Scientist: How does an antibody grip a surface where aromatic and aliphatic side chains sit among charged ones? It has to cover the greasy parts without leaving polar groups stranded. That is the problem at this site on a nucleotidyltransferase domain-containing protein from Alphaproteobacteria.

The target is: MTISDADLSAMSATLVETIHPERIILFGSLARGTANEDSDIDLLVVVDEGFQERSRWRELLKIRKLLAPFPMPKDILLYSRDEVARWQHSANHIITHALREGRPLYERH

The starting antibody Fv is: VH: QVQLQESGPGLVKPSQTLSLTCSFSGFPSDPLVTAIGWIRQPSGKGLEWLAHIPYPGVKNYNPSLKSRLTISKDTSKNQVSLKITSVTAADTAVYFCAHLSFKYWAFDYWGQGTLVTVSS VL: DIQMTQSTSSLSASVGDRVTITCRASQSILGFLNWYQQKPGKAVKLLIYYASRLFSGVPSRFSGSGSGTDYTLTISSLQQEDFATYFCQQVVSLPMTFGQGTKLEIK

The two are predicted to dock like this:
């Protein structure tokens, strides 16, 4: 079952309401237009604060629970603004790939 | 080529501190979405999660043992250490280190384990 | 804490059999359930993550299913190398907890 643009919008709105991210970027095969029934939803979620004083594991779990009603398997990357800034110019980093090939679902003004 | 190997003392006397080291190599290039964890298996019993340490981020400890556990990392040596203070015979177990993947939410690669016996 | 129960501690089977191993959580774990294989003296292997997803390199005869509190691991046609102990694990909350294991033995 492929996910619709309406589903992606609903996922984005759900995350924005609770997590208050800076950005949500769809990447991978869905963003490239090469997805099939076996494809994951690949999301990069960028947040303001880092993970020196809070658990990335706990925040990722919160996101996965919020998105559990949506049918496709999900591969969710959670990074802070500063982590993205640190790695965004690395040639082989997944952040770089997500930023280059990704389609924004949400961006804070 | 993901590899983990535990190193420990084999035998420790009661009331002493048990120190374990996990040496690892071959992991994916993004250290921000991984952690190293410690799991133990007492003889004839199941697996018990002890702690994990991400790169970077907040360490997590099993609450039942938290006062006795210290997990730390040496990124220059690709090593993670676990210390357990004031050991008793109940701490006799095989100790495993394992890679905790935040992509799969699972311990996707494990070491072979090291036996630690607490005995007078 | 969430307790994981594998009601069968030991199960006897023959090569070629279809084998089902069960795991029950003390509360809903939303599919955040993994299956592992342990053989003496060997590194533990991840088989299944997120209740039903097959980990890379794991033979397709392994499958997982379930939701809520009840989960199963199925081996569709048992092979000689599958005789081992199998553990389930929840990853929905800390402390992460494992079932006590089900040992699969040759009949």
């Amino acid at each position: 079952m492929t996910i619709s643009d309406a589903d992606l919008s609903a996922m984005s709105a759900t995350l924005v309401e609770t997590i208050h991210p800076e950005r949500i970027i769809l990447f991978g095969s869905l963003a490239r237009g090469t997805a099939n029934e076996d494809s994951d939803i690949d999301l990069l979620v960028v947040v303001d604060e880092g993970f020196q004083e809070r658990s990335r594991w706990r925040e990722l779990l919160k996101i996965r629970k919020l998105l559990a009603p949506f049918p496709m398997p999900k591969d969710i990357l959670l990074y802070s603004r500063d982590e993205v800034a640190r790695w965004q110019h690395s040639a082989n980093h997944i952040i770089t790939h997500a930023l280059r090939e990704g389609r924004p679902l949400y961006e804070r003004h | 080529q993901v590899q983990l190997q535990e190193s420990g003392p084999g035998l420790v006397k009661p009331s002493q501190t048990l120190s374990l080291t996990c040496s690892f190599s071959g992991f994916p290039s993004d250290p921000l979405v991984t952690a190293i964890g410690w799991i133990r298996q007492p003889s004839g019993k199941g697996l018990e999660w002890l702690a994990h340490i991400p790169y970077p981020g907040v360490k997590n400890y099993n609450p039942s043992l938290k006062s006795r556990l210290t997990i730390s990392k040496d990124t220059s040596k690709n090593q993670v250490s676990l210390k357990i203070t004031s050991v008793t015979a109940a701490d006799t177990a095989v100790y495993f280190c394992a890679h905790l993947s935040f992509k799969y939410w699972a311990f996707d690669y494990w070491g072979q384990g090291t036996l630690v016996t607490v005995s007078s | 804490d969430i307790q994981m129960t594998q009601s069968t501690s030991s199960l006897s089977a023959s090569v070629g059999d279809r084998v089902t191993i069960t795991c029950r959580a003390s509360q809903s774990i939303l599919g955040f359930l993994n299956w592992y294989q342990q053989k003496p003296g060997k590194a533990v292997k991840l088989l299944i993550y997120y209740a039903s997803r097959l980990f890379s390199g794991v033979p397709s005869r392994f499958s997982g299913s379930g939701s809520g509190t009840d989960y199963t691991l199925t081996i569709s046609s048992l092979q000689q190398e599958d005789f081992a102990t199998y553990f389930c694990q929840q990853v929905v909350s800390l402390p992460m907890t494992f079932g006590q294991g089900t040992k699969l033995e040759i009949k």

Colleague: All structures and binding changes here come from computation, not laboratory measurement. Numbering is sequential along each chain. Binder residues carry VH or VL, and each candidate is compared with the baseline, the best design so far.

Scientist: VL F32, in CDR-L1, rests against target R64. What consequence does VL F32I have for binding?

Colleague: Essentially none is predicted, so the baseline stays. Isoleucine only grazes target L61 and R64. Other contacts come and go, with VL V92 reaching target L61 and VH K103 leaving target D75, and these changes may balance out.

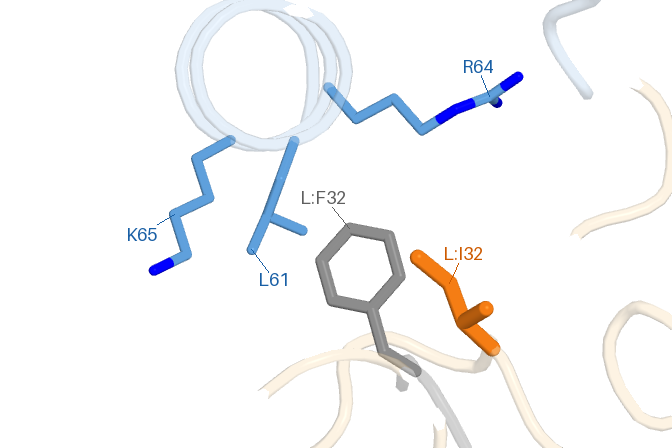
VL F32I is shown with the old side chain in gray, the new one in orange, and target L61, R64 and K65 in blue. Only one of the repeated predictions is pictured each time, with dashes for its possible hydrogen bonds; a bond that most other predictions lack is treated as absent in the text.

Scientist: VH D30, in CDR-H1, hydrogen-bonds to target Y79. Would VH D30E make the binder better?

Colleague: Probably not; it looks unchanged and is not kept. The longer acid loses that bond and just brushes target W87. New contacts, including VH P31 with target H93, may compensate.

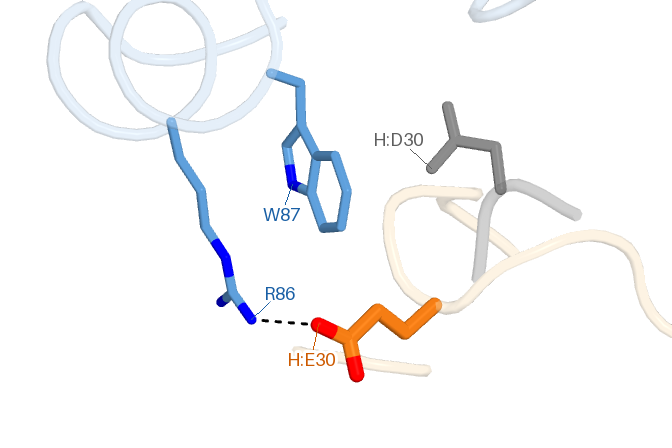
VH D30E appears near target R86 and W87, with the old binder laid onto the new pose.

Scientist: Does VL F32V, replacing the ring against target R64, make this a weaker binder?

Colleague: Yes, far weaker in the prediction, and no reliable bound structure emerges. Since isoleucine is tolerated, valine may simply be too short, though there are no contacts to confirm that.

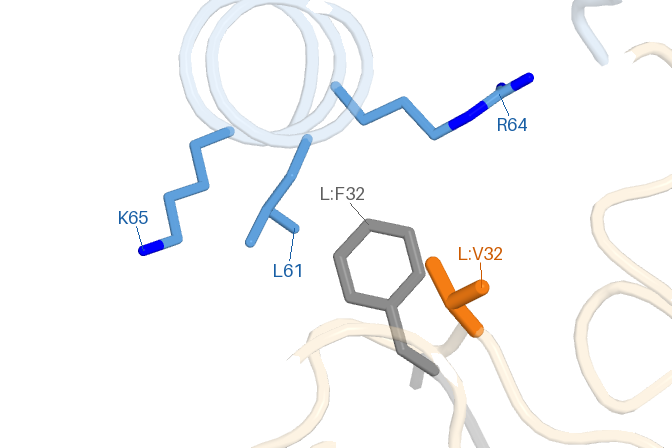
VL F32V is shown with target L61, R64 and K65.

Scientist: VL L94, in CDR-L3, lies against target W57. What happens to binding with VL L94K?

Colleague: It likely drops sharply. The binder's placement becomes uncertain, but a plausible cost is trading a hydrophobic partner for a positive charge on an arginine-rich stretch of the target.

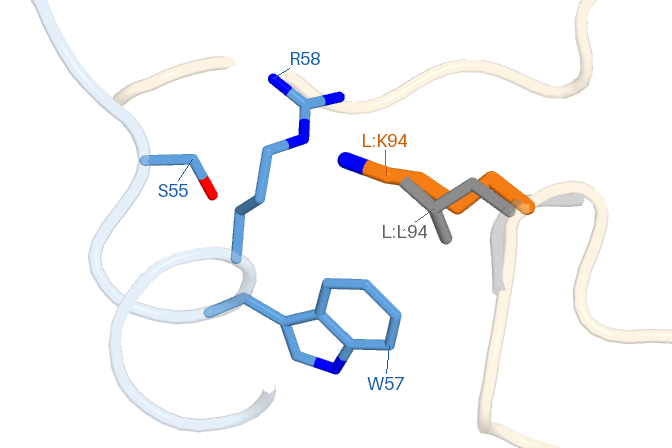
VL L94K is laid onto the earlier design's pose beside target S55, W57 and R58.

Scientist: VH D30 bonds to target Y79, and VH K103, in CDR-H3, touches target D75. Can you tell me how binding shifts, if at all, with VH D30L/K103I?

Colleague: It is predicted to shift downward, with no dependable structure to inspect. Both mutations remove a charged group beside a polar partner, which may hurt, but neither can be blamed alone.

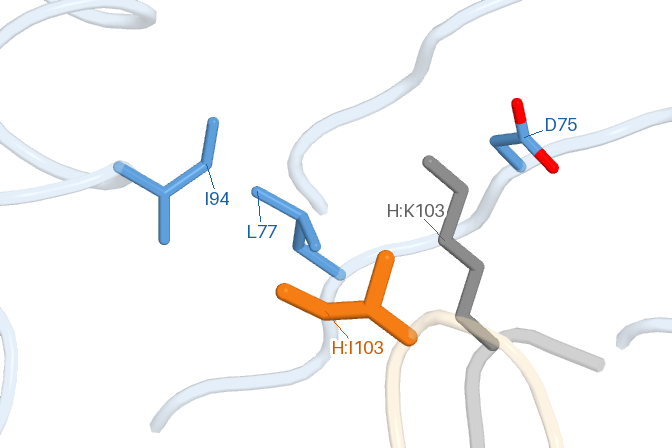
VH K103I is shown with target D75, L77 and I94.

Scientist: VL F32W enlarges the ring that meets target R64. Suppose I claim it beats the baseline. Do you agree?

Colleague: I disagree; computed binding is far worse, and the complex is poorly defined. With isoleucine matching phenylalanine while valine and tryptophan fall well behind, this position seems to accept a limited range of sizes.

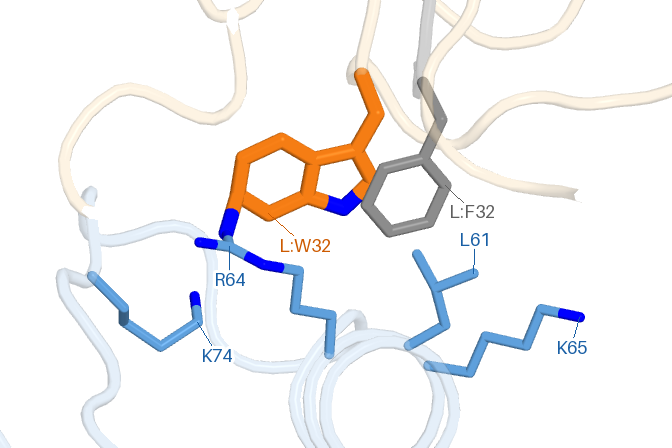
VL F32W appears with target L61, R64, K65 and K74.

Scientist: VH W105, in CDR-H3, contacts target W57, L60, L61 and R64, while VL V91, in CDR-L3, skims target W57 and L61. What does VH W105Y/VL V91L do to binding?

Colleague: Predicted binding holds level, so neither mutation is kept. Tyrosine retains only target W57 and L61, while the new leucine and VL M96 settle against target W57. Their packing may offset what the smaller ring gives up.

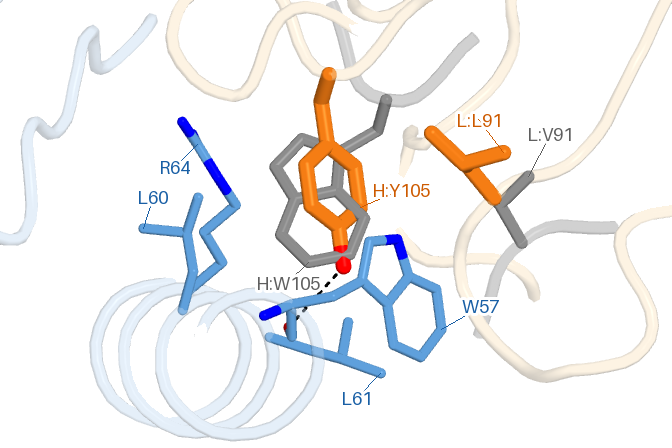
VH W105Y/VL V91L is shown with target W57, L60, L61 and R64.

Scientist: VH K103 touches target D75, and VL L94 touches target W57. Would VH K103Q/VL L94F improve the binder?

Colleague: Probably not; it looks worse. No trustworthy arrangement is predicted, so the cause could be the lost charge, the bulkier ring, or both.

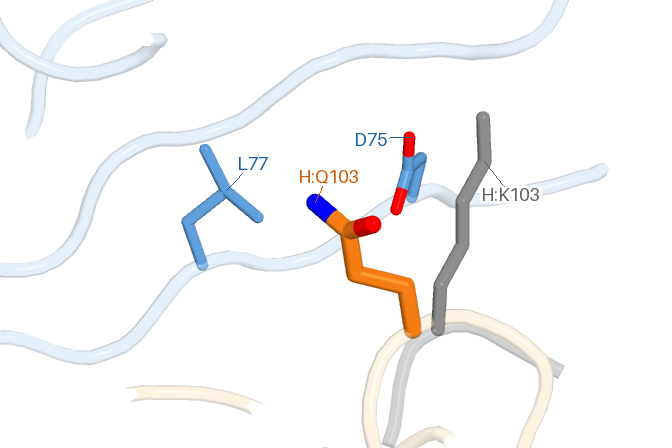
VH K103Q appears beside target D75 and L77.

Scientist: VL S93, in CDR-L3, hardly reaches target W57 and L61. Does VL S93F weaken binding?

Colleague: Yes, the predicted loss is large, and the binder finds no clear placement. A big ring may not fit where serine sits, but the contacts don't establish why.

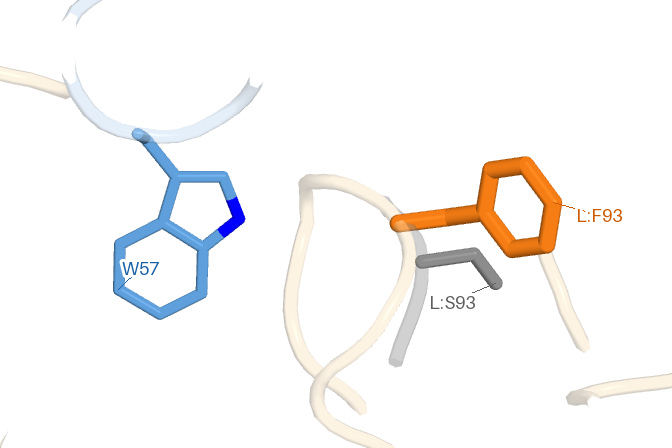
VL S93F is shown with target W57.

Scientist: VH F102, in CDR-H3, lies against target R56, W57 and L60, and VH D30 has its bond to target Y79. What happens with VH D30F/F102L?

Colleague: Binding likely goes down, and the starting design remains the baseline. The bound geometry is unresolved. Leucine may cover that helix less well than a flat ring, but this candidate cannot separate the two mutations.

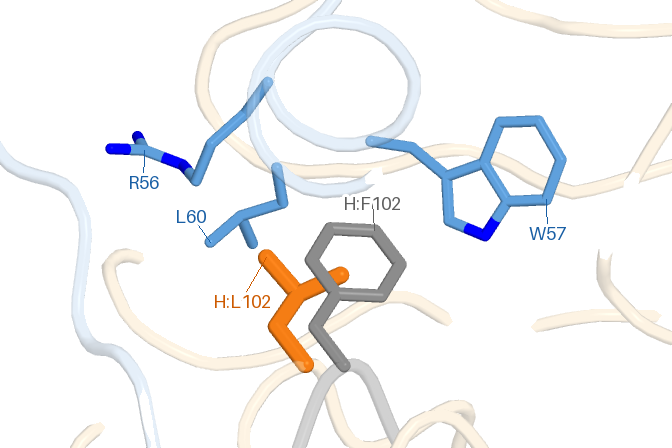
VH F102L appears with target R56, W57 and L60.

Scientist: VH W105M replaces the ring spanning target W57, L60, L61 and R64. How does binding shift, if at all?

Colleague: It shifts strongly upward in the prediction, and this becomes the baseline. Methionine keeps target W57, L61 and R64. VL Y50 now packs against target R64 and hydrogen-bonds to it, and VL F32 reaches target K65. A slim, flexible side chain may let VL settle against the helix in a way that neither aromatic ring allows.

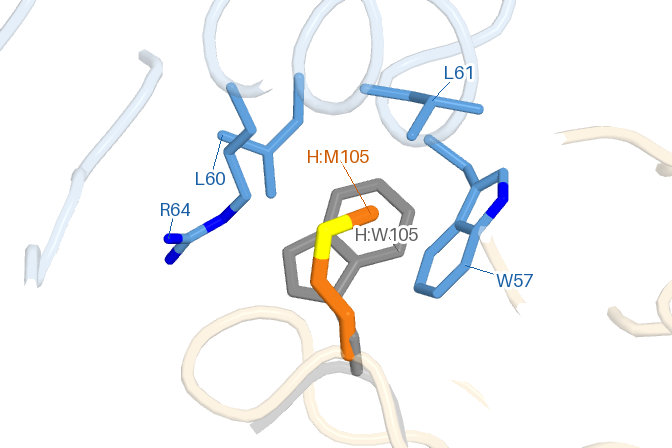
VH W105M is shown with target W57, L60, L61 and R64.

Scientist: VH P54, in CDR-H2, has no consistent contact with the target. My claim is that VH P54E binds better than the baseline. Agree or disagree?

Colleague: Agree; it is predicted to bind better, and it joins VH W105M in the baseline. Glutamate lies against target S55 and W57, hydrogen-bonding to S55 and to the backbone of R56 and W57. VH P56 also meets target Q52. Backbone NH groups at the start of a helix often lack partners, so the carboxylate probably caps this one.

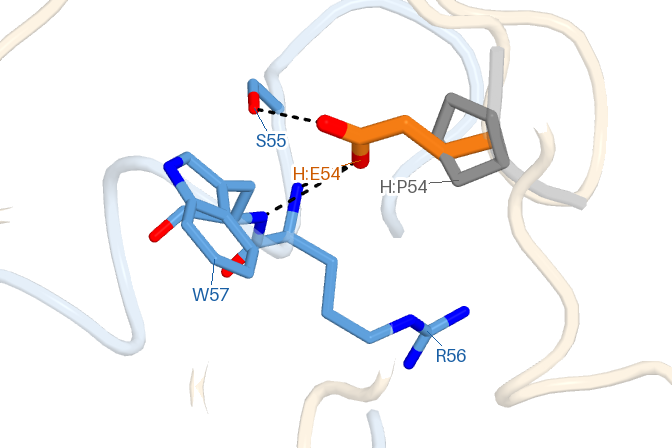
VH P54E appears with target S55, R56 and W57.

Scientist: In this baseline, VH D30 bonds to target Y79 and H93, and VL R53, in CDR-L2, rests on target P73. What is the consequence of VH D30S/VL R53W?

Colleague: Computed binding is about the same, so the baseline stands. Serine keeps the bond to target H93 but not Y79, and tryptophan still covers target P73. The backbones of VH Y55 and VH F102 gain bonds to target R56 and R64, respectively, without evident net benefit.

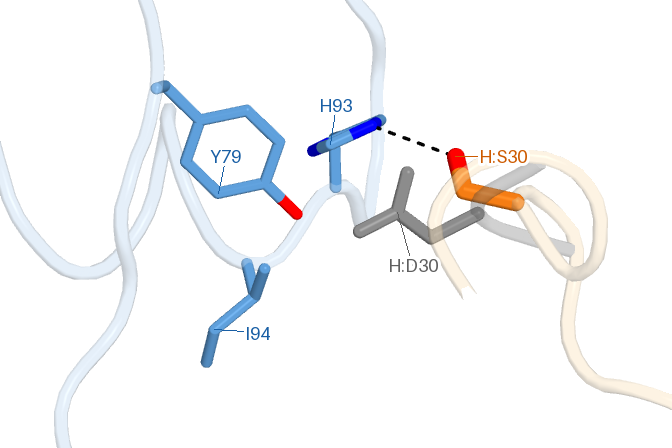
VH D30S is shown with target Y79, H93 and I94.

Scientist: VH V58, in CDR-H2, sits along the target loop at E53, R54 and S55. Would VH V58L make a better binder?

Colleague: Probably not; it looks unchanged and is set aside. Leucine meets the same residues, while VH D30 stops packing against target H93. A little more aliphatic bulk apparently adds nothing useful.

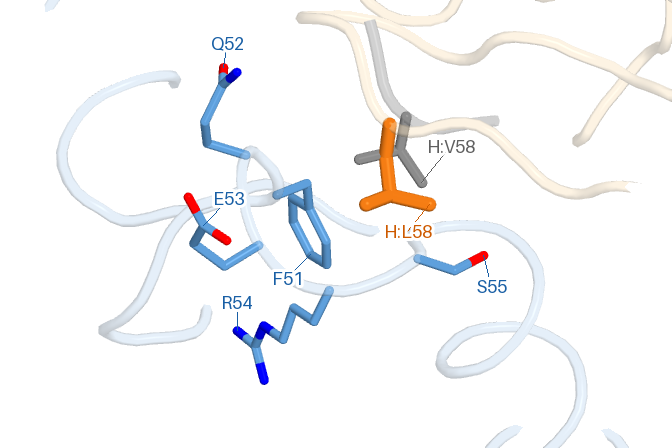
VH V58L appears with target F51, Q52, E53, R54 and S55.

Scientist: Does VL R53T, shortening the side chain on target P73, make the binder weaker?

Colleague: No, modelled binding is unchanged, as is the baseline. Threonine makes no lasting contact with the target, which suggests that touching this proline contributes little.

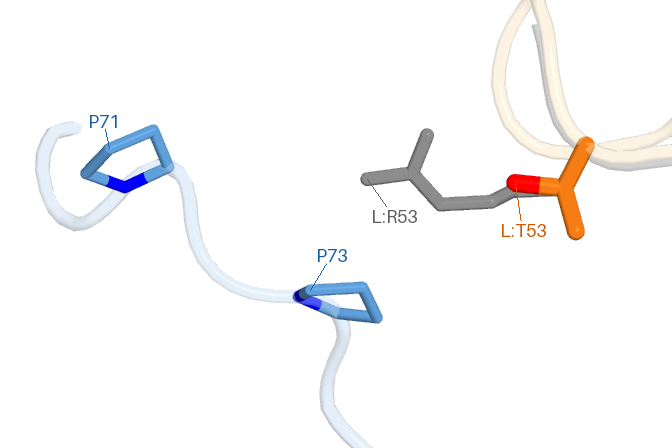
VL R53T is shown with target P71 and P73.

Scientist: VH D30N/F102Y alters the acid bonded to target Y79 and H93, and the ring on target R56, W57 and L60. What happens to binding?

Colleague: It likely stays put, and the pair is not kept. Tyrosine preserves the ring's contacts, asparagine disengages, and VH L32 loses a backbone bond to target R56. The aromatic packing may matter more than those hydrogen bonds.

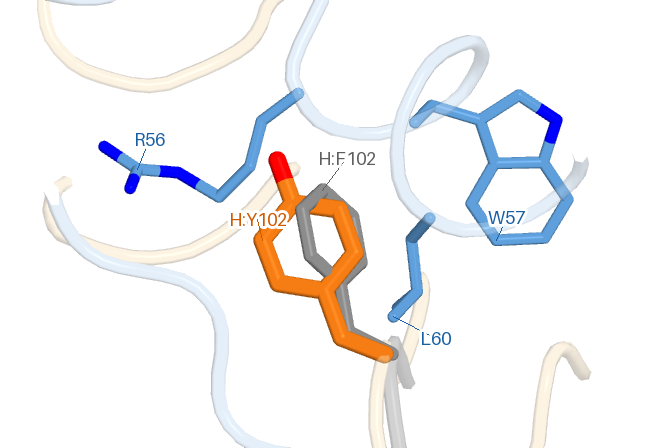
VH F102Y appears with target R56, W57 and L60.

Scientist: VL R53Y puts a ring in place of the arginine on target P73. Does binding shift either way?

Colleague: No shift is predicted, so arginine stays. Tyrosine also rests on target P73, and the VH F102 backbone gains a bond to target R64. Such different side chains faring alike suggests a permissive position.

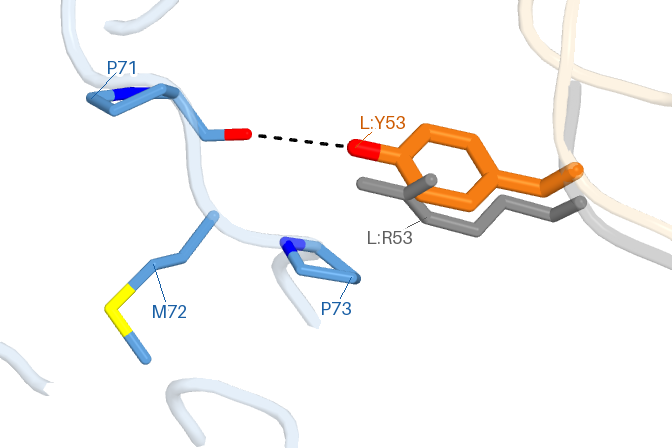
VL R53Y is shown with target P71, M72 and P73.

Scientist: VH V33, in CDR-H1, touches target Y79, and VH V58 lines target E53, R54 and S55. Say VH V33H/V58Y binds better than the baseline. Would you agree?

Colleague: I would; predicted binding improves, and both mutations are kept. Histidine contacts target R56, L77, L78 and Y79 and hydrogen-bonds to the L78 backbone, while tyrosine keeps the same loop partners. VH L32 gains packing on target R56 and the VH F102 backbone bonds to target R64, although VH D30 leaves target H93. Histidine's wider reach is a tempting explanation, but neither mutation appears alone.

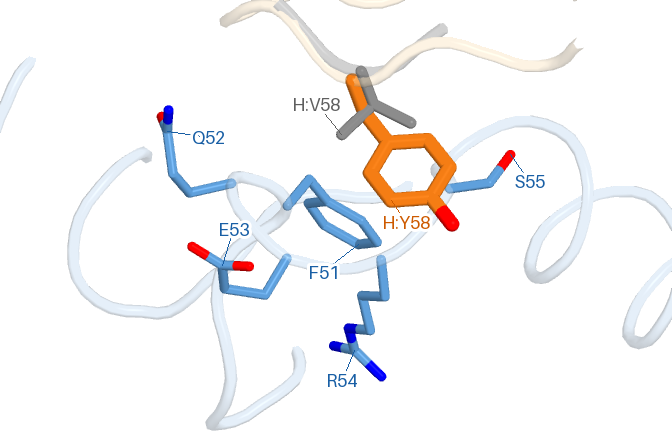
VH V58Y appears with target F51, Q52, E53, R54 and S55.

Scientist: Which design comes out best overall?

Colleague: The one carrying VH V33H/P54E/V58Y/W105M, with VL unchanged. It is predicted to bind far better than the start, and its interface is modelled with confidence.

Its sequence is: VH: QVQLQESGPGLVKPSQTLSLTCSFSGFPSDPLHTAIGWIRQPSGKGLEWLAHIEYPGYKNYNPSLKSRLTISKDTSKNQVSLKITSVTAADTAVYFCAHLSFKYMAFDYWGQGTLVTVSS VL: DIQMTQSTSSLSASVGDRVTITCRASQSILGFLNWYQQKPGKAVKLLIYYASRLFSGVPSRFSGSGSGTDYTLTISSLQQEDFATYFCQQVVSLPMTFGQGTKLEIK

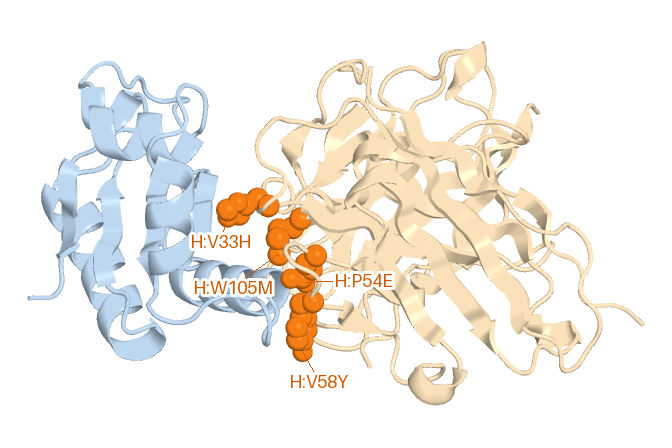
The whole final complex shows the target in pale blue and the binder in pale orange, with side chains that differ from the start as orange spheres.

Scientist: So what does this target want from a binder?

Colleague: The predictions favor well-fitted hydrophobic cover for the target helix bearing W57, L60, L61 and R64. That means flexible methionine at VH 105, leucine at VL 94, phenylalanine or isoleucine at VL 32, and probably an aromatic ring at VH 102.

Around that core, they favor polar groups that meet the target's backbone: glutamate at VH 54 for the start of the helix, and histidine at VH 33 for the strand, the latter supported only together with tyrosine at VH 58. VL 53 tolerates varied side chains, and VH 30 seems to accept other polar ones.

They disfavor valine or tryptophan at VL 32, phenylalanine at VL 93 and lysine at VL 94. Candidates that replace VH K103 or make VH 30 hydrophobic also fare worse, though each carries a second mutation. Overall, the predictions reward fit and well-placed hydrogen bonds more than added bulk.